# Fitting a minibinder to a MerR family regulator

A binder for this site had to cover greasy leucine and phenylalanine side chains while accommodating the charged and polar groups around them. Burying hydrocarbon is generally favorable, but burying a charge without a partner is costly. The target was a MerR family transcriptional regulator from Anaerostipes, possibly just one domain of it, and the starting design was a helical minibinder of 94 residues.

Target sequence: MKTVREVSRLTDVSVRTFDYYDEIGLLCPDRVTEAGYGLYVTRALERLQNILLFRELEFSLKDIREILDRSDFDRQKALDQQI

Starting binder: PPPTPAERRWARLTASQLRGHLAALAWTRKRLRAAVATVERGEPSPSGLTLAELRRPIRKVDEIKRYLGGLLIRNHGYTEEEVAELQRRPDAAA

All structures and verdicts on binding here came from computer prediction, with nothing measured. Each trial made replacements in the baseline, meaning the best binder up to that point.

## Trial 1: A24Q+K60I+A93G

The binder's Ala24 rested against the target's Phe73 and its Lys60 against target Leu57, while Ala93 had no lasting contact. The variant was predicted to bind far worse and could not be placed reliably. Glutamine may have been too bulky or polar beside Phe73, but the three replacements could not be judged separately.

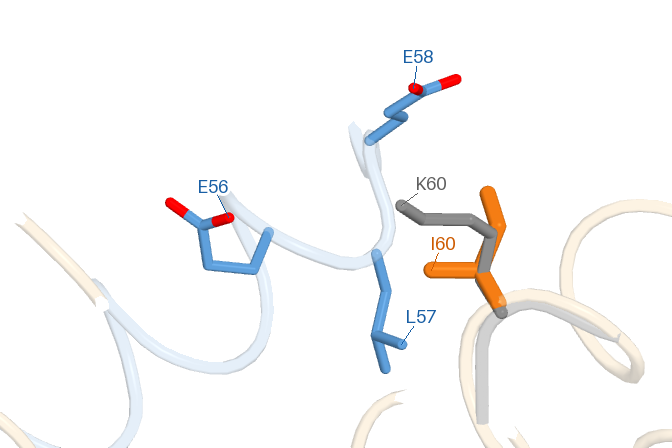
K60I overlaid on the baseline pose near target Glu56, Leu57 and Glu58, with the old side chain gray, the new one orange and target residues blue. Each close-up shows one of several predicted models, with close polar atoms joined by dashes; the description keeps to bonds found in a majority of the models.

## Trial 2: A94L

Ala94, the binder's last residue, had no regular partner. Predicted binding stayed about the same. Leucine reached the target's Gln76, but a contact from a presumably mobile chain end may have been worth little.

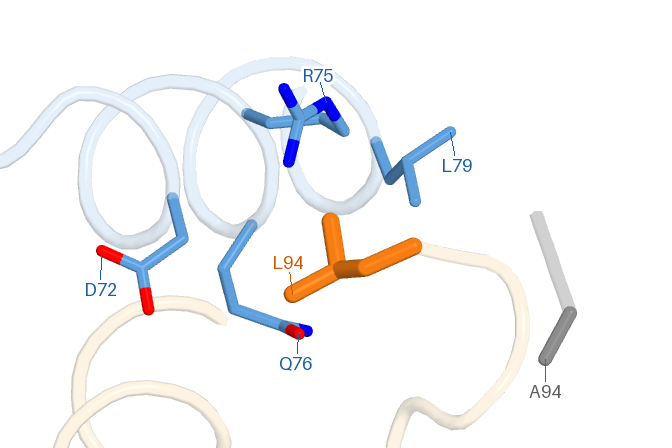
A94L in the variant's pose, with target Asp72, Arg75, Gln76 and Leu79.

## Trial 3: R56F

Arg56, in the binder's third helix, formed a salt bridge with target Glu58. By the model, the variant was far less likely to bind. No dependable pose emerged, probably because an aromatic ring could not replace the positive charge that had paired with the carboxylate.

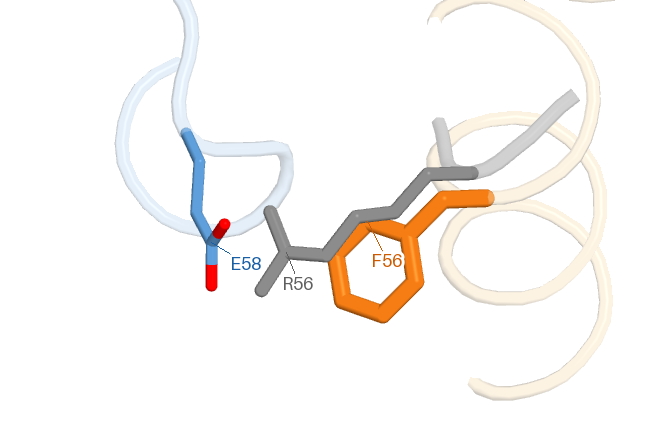
R56F overlaid on the baseline pose beside target Glu58.

## Trial 4: P57A

The neighboring binder residue, Pro57, only grazed the target's Leu57. Alanine here was predicted to bind far worse, and the model found no convincing placement. So faint a contact did not explain a loss this large.

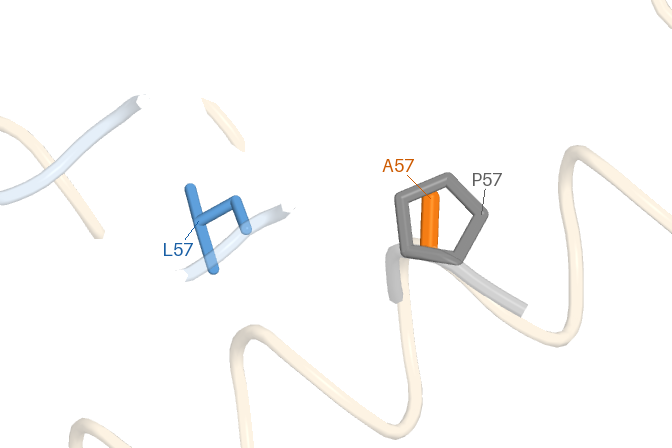
P57A overlaid on the baseline pose beside target Leu57.

## Trial 5: L25F

Leu25, in the binder's second helix, lay against target Leu53 and Leu57. Predicted binding fell sharply. Phenylalanine touched the same leucines, but the pose shifted: binder Arg9, Arg12 and His21 lost their contacts with target Leu52, Leu10 and Gln49, respectively, despite new contacts elsewhere. The rigid ring was probably too large for a space that suited leucine.

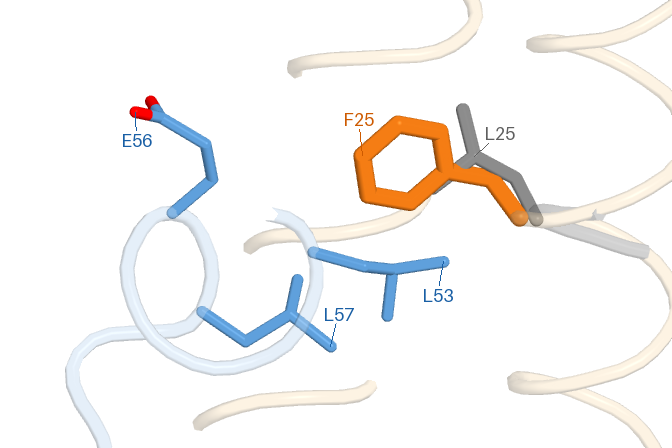
L25F in the variant's pose, with target Leu53, Glu56 and Leu57.

## Trial 6: L49D

The binder's Leu49 sat in a loop with no consistent target contact. The variant was predicted to bind better and became the baseline. Aspartate made no steady contact either, so the interface offered no explanation. A polar residue may simply have suited the loop better.

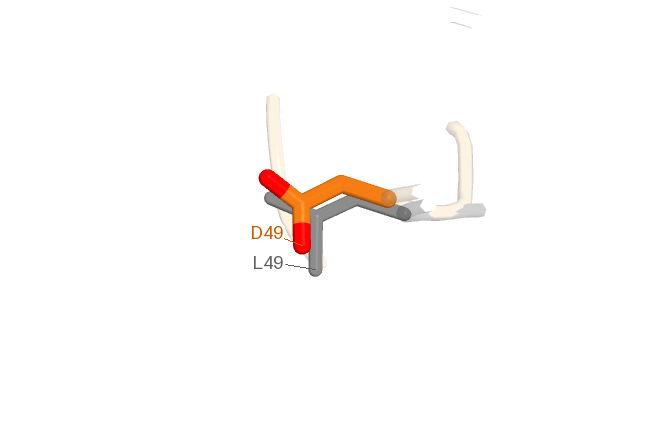
L49D, with no target residue near enough to draw.

## Trial 7: R12T

Arg12, in the binder's first helix, hydrogen-bonded to the backbone of target Leu10 and formed a salt bridge with target Asp12. The prediction hardly moved. Threonine kept neither interaction, but binder Arg8 picked up a salt bridge to Asp12, which may have compensated.

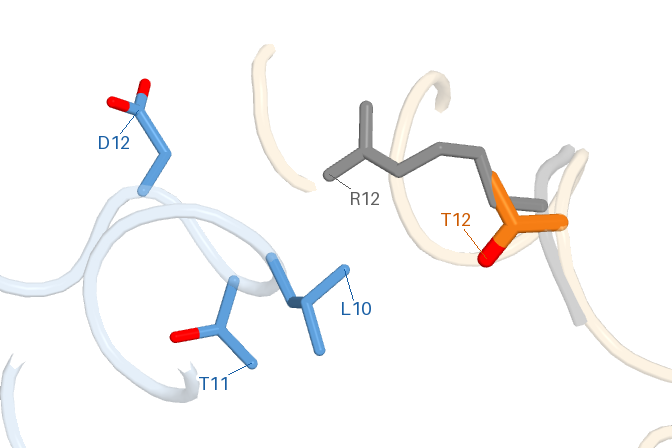
R12T beside target Leu10, Thr11 and Asp12.

## Trial 8: H21Q

The binder's His21 lay against target Gln49 and Leu53. With glutamine, the design was about as likely to bind, by the model, and the baseline stood. The new side chain kept both contacts and added a hydrogen bond to target Asn50, suggesting that either medium-sized polar residue could serve here.

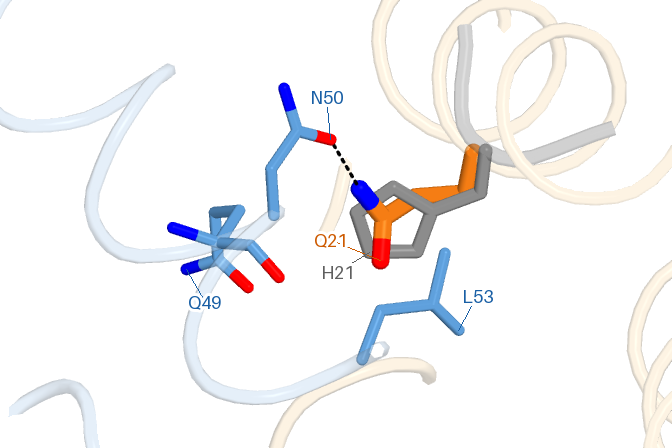
H21Q beside target Gln49, Asn50 and Leu53.

## Trial 9: R9D+R12K+R89I

Binder Arg9 touched target Thr11 and Leu52, Arg12 engaged target Leu10 and Asp12, and Arg89 had no steady partner. This combination was predicted to bind far worse and gave no trustworthy pose. Aspartate near the target's acidic Asp12 and Glu56 might have been repelled, though its effect was not isolated.

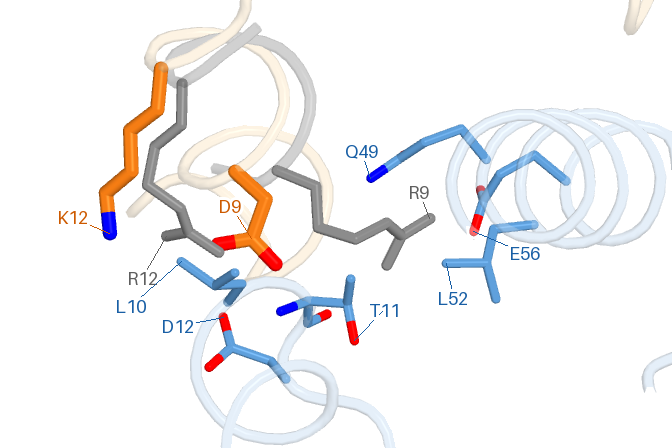
R9D and R12K overlaid on the baseline pose, with target Leu10, Thr11, Asp12, Gln49, Leu52 and Glu56.

## Trial 10: R9E+L25P+I64N

Besides Arg9, this trial replaced the binder's Leu25, which covered target Leu53 and Leu57, and Ile64, which also met Leu57. The model rated binding far less likely and could not settle on a pose. Each replacement was a plausible liability: an acid near other acids, a proline inside a helix, and a polar amide against leucine.

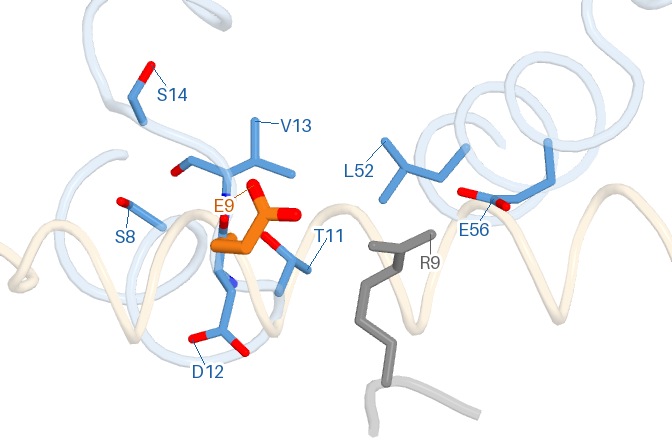
R9E overlaid on the baseline pose near target Thr11, Asp12, Leu52 and Glu56.

## Trial 11: P90L

Pro90, in the binder's fourth helix, made no lasting contact. Leucine was predicted to bind better and was carried forward alongside L49D. It nestled against target Asp80 and Ile83 and made a backbone hydrogen bond with Gln76. In the second helix, binder Gly20, Ala23 and Trp27 gained hydrogen bonds to target Lys77, Gln76 and Asp72, respectively. Leucine probably supplied hydrophobic surface and a more regular helix, helping this whole side to seat.

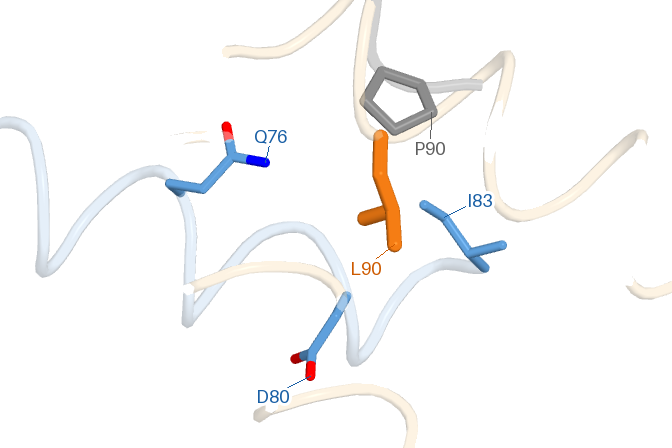
P90L beside target Gln76, Asp80 and Ile83.

## Trial 12: R9W+W10R+W27M

Binder Arg9 now also paired with target Glu56, against which binder Trp10 rested. Trp27 spanned target Ile67, Arg70, Asp72, Phe73 and Gln76, hydrogen-bonding to Asp72. Predicted binding was far worse, with no credible pose. Losing Trp27's broad ring was a likely contributor, although the first-helix replacements could also have mattered.

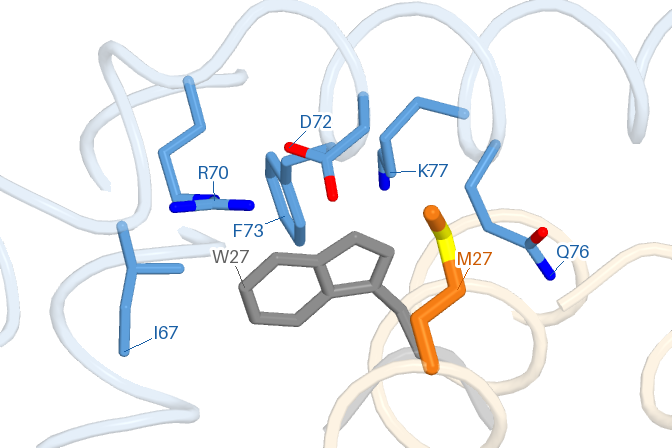
W27M overlaid on the baseline pose among target Ile67, Arg70, Asp72, Phe73, Gln76 and Lys77.

## Trial 13: R9N+L32V+P57K

Binder Arg9 contacted target Thr11, Leu52 and Glu56, Leu32 had no regular partner, and Pro57 brushed target Leu57. By the model, this variant was more likely to bind, so all three replacements entered the baseline.

Asn9 hydrogen-bonded to target Gln49, and Val32 lightly touched target Phe59. Lys57 lay along Phe59 and hydrogen-bonded to the backbone of target Glu58. Its long hydrocarbon stem and polar tip plausibly offered what alanine could not, but no replacement could be credited alone. Evidently neither Arg9 nor Pro57 was indispensable.

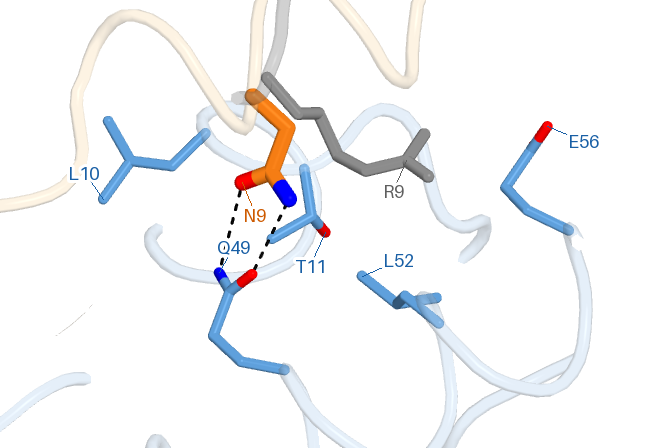
R9N beside target Leu10, Thr11, Gln49, Leu52 and Glu56.

## Trial 14: H21Y+W27M+V32L

The binder's His21 met target Gln49 and Leu53, Trp27 filled its broad site around Phe73, and Val32 skimmed Phe59. The variant was predicted to bind far worse. Tyr21 added hydrogen bonding to Gln49 and Leu32 still skimmed Phe59, but Met27 retained only Phe73 and Gln76. Binder Ala23 also let go of Gln76, and Lys57 lost its bond to Glu58. Methionine's reduced coverage was the likeliest cause, though it was never tested alone.

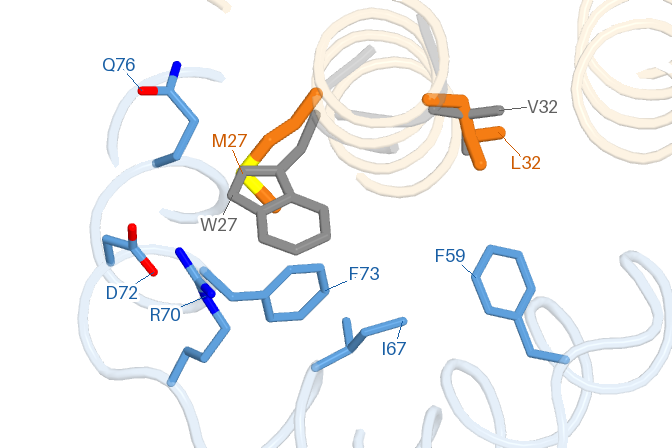
W27M and V32L with target Phe59, Ile67, Arg70, Asp72, Phe73 and Gln76.

## Trial 15: R12F

Binder Arg12 still hydrogen-bonded to the backbone of target Leu10. Phenylalanine left predicted binding essentially unchanged and was not kept. Like threonine, it found no steady partner, suggesting that this hydrogen bond contributed little.

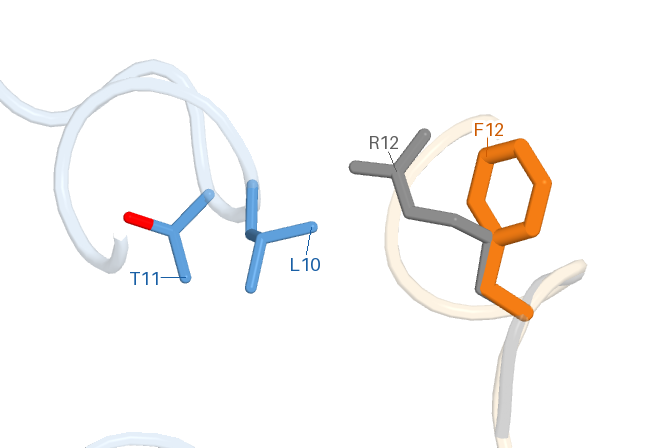
R12F beside target Leu10 and Thr11.

## Trial 16: G20W

The binder's Gly20 made backbone hydrogen bonds with target Lys77 and Asp80. With tryptophan, the design was predicted to bind worse. The ring reached target Glu46, Asn50 and Lys77, but binder Ala23 lost Gln76 and Trp27 lost its hydrogen bond to Asp72. The added bulk probably kept the second helix from approaching as closely.

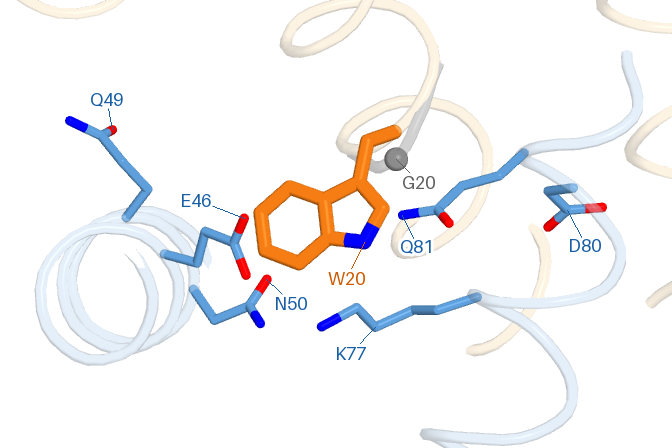
G20W among target Glu46, Gln49, Asn50, Lys77, Asp80 and Gln81.

## Trial 17: R19P+A24M+I64V

Binder Arg19 grazed target Asp80 and Ile83, Ala24 met Phe73, and Ile64 met Leu57. Binding became less likely, by the model. Pro19 had no steady contact, Val64 kept Leu57, and Met24 touched Leu53 and Phe54 as well as Phe73. Meanwhile, Trp27 lost target Arg70 and Asp72, and binder Asp49 came near the like-charged target Asp63. Methionine may have crowded Trp27, or proline may have distorted the helix.

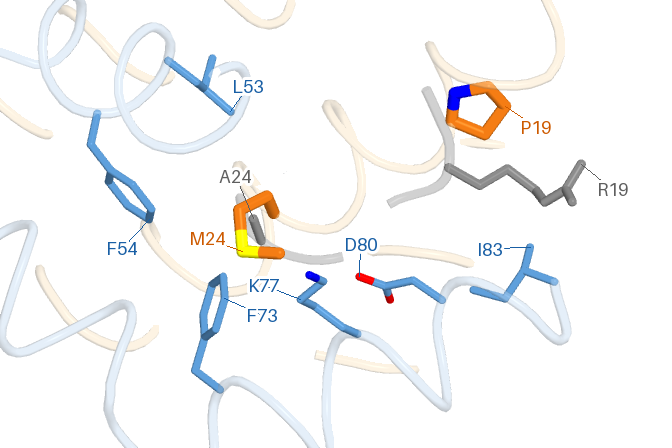
A24M and R19P with target Leu53, Phe54, Phe73, Lys77, Asp80 and Ile83.

## Trial 18: R89K

The binder's Arg89 leaned on target Ile83. Lysine was predicted to bind about equally well, and the baseline remained. It preserved the contact, presumably because either residue's hydrocarbon stem could lie against isoleucine.

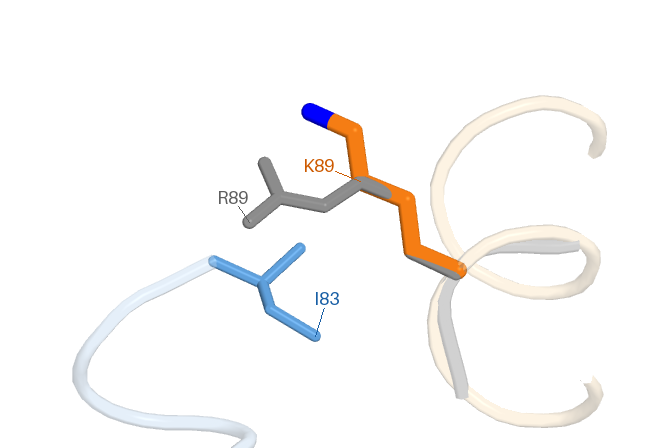
R89K beside target Ile83.

## Trial 19: R31N+K57N+K60R

Binder Arg31 formed a salt bridge with target Asp72, close to the like-charged Arg70. Lys57 engaged target Glu58 and Phe59, while Lys60 brushed target Glu56 and Leu57. Together, the replacements were predicted to bind worse.

Arg60 gained a salt bridge and hydrogen bond with Glu56, but Asn31 merely grazed Arg70 and Asn57 merely grazed Leu57. Binder Arg56 also lost its bridge to Glu58, and Ala23 lost its hydrogen bond to Gln76. The short, neutral asparagines probably gave up more than Arg60 added.

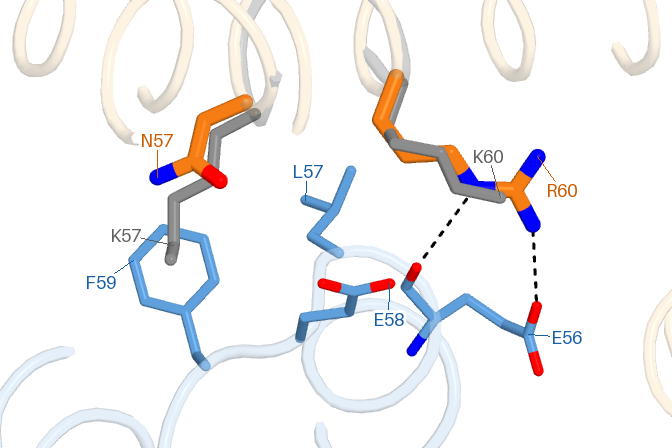
K60R and K57N beside target Glu56, Leu57, Glu58 and Phe59.

## The final design

The best design came from trial 13 and carried R9N+L32V+L49D+P57K+P90L. It had a confidently modelled interface and was predicted to bind far better than the start.

Final binder: PPPTPAERNWARLTASQLRGHLAALAWTRKRVRAAVATVERGEPSPSGDTLAELRRKIRKVDEIKRYLGGLLIRNHGYTEEEVAELQRRLDAAA

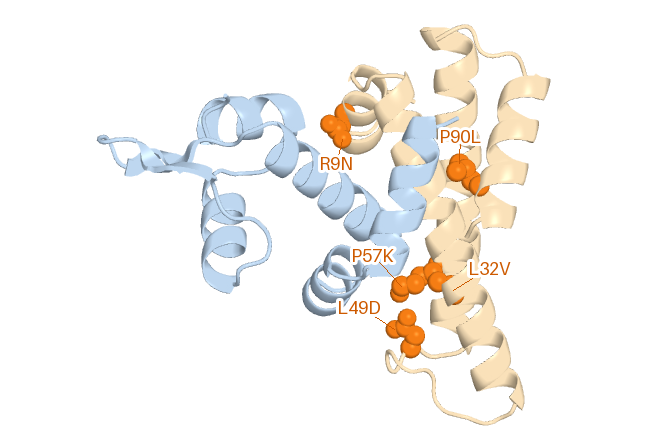
The final complex, with the target pale blue, the binder pale orange and side chains that differ from the start as orange spheres.

## What this target wanted

The predictions favored a closely seated second helix. On the binder, that meant Leu25 against target Leu53 and Leu57, Thr28 against Phe54 and Phe59, small residues at 20 and probably 24, and histidine or glutamine at 21. Trp27 appeared to anchor the region around target Phe73, although it was only ever replaced in combinations.

Around this core, the model preferred long, positive side chains near the target's acids: Arg56 at Glu58 and, less certainly, Lys57 along the Glu58 backbone and Phe59, and Arg31 at Asp72. Binder Val61 and Ile64 covered target Leu57, Leu90 extended the interface to Ile83, and Asn9 partnered Gln49. Asp49 was favored without touching the target, while binder positions 12, 89 and 94 tolerated the single replacements tried.

The clearest things to avoid were aromatic bulk at binder positions 20 and 25, phenylalanine at 56 and alanine at 57. Acids at 9 and prolines in the second helix were suspect on weaker evidence. Added contacts did not improve predicted binding when they came at the expense of the existing fit.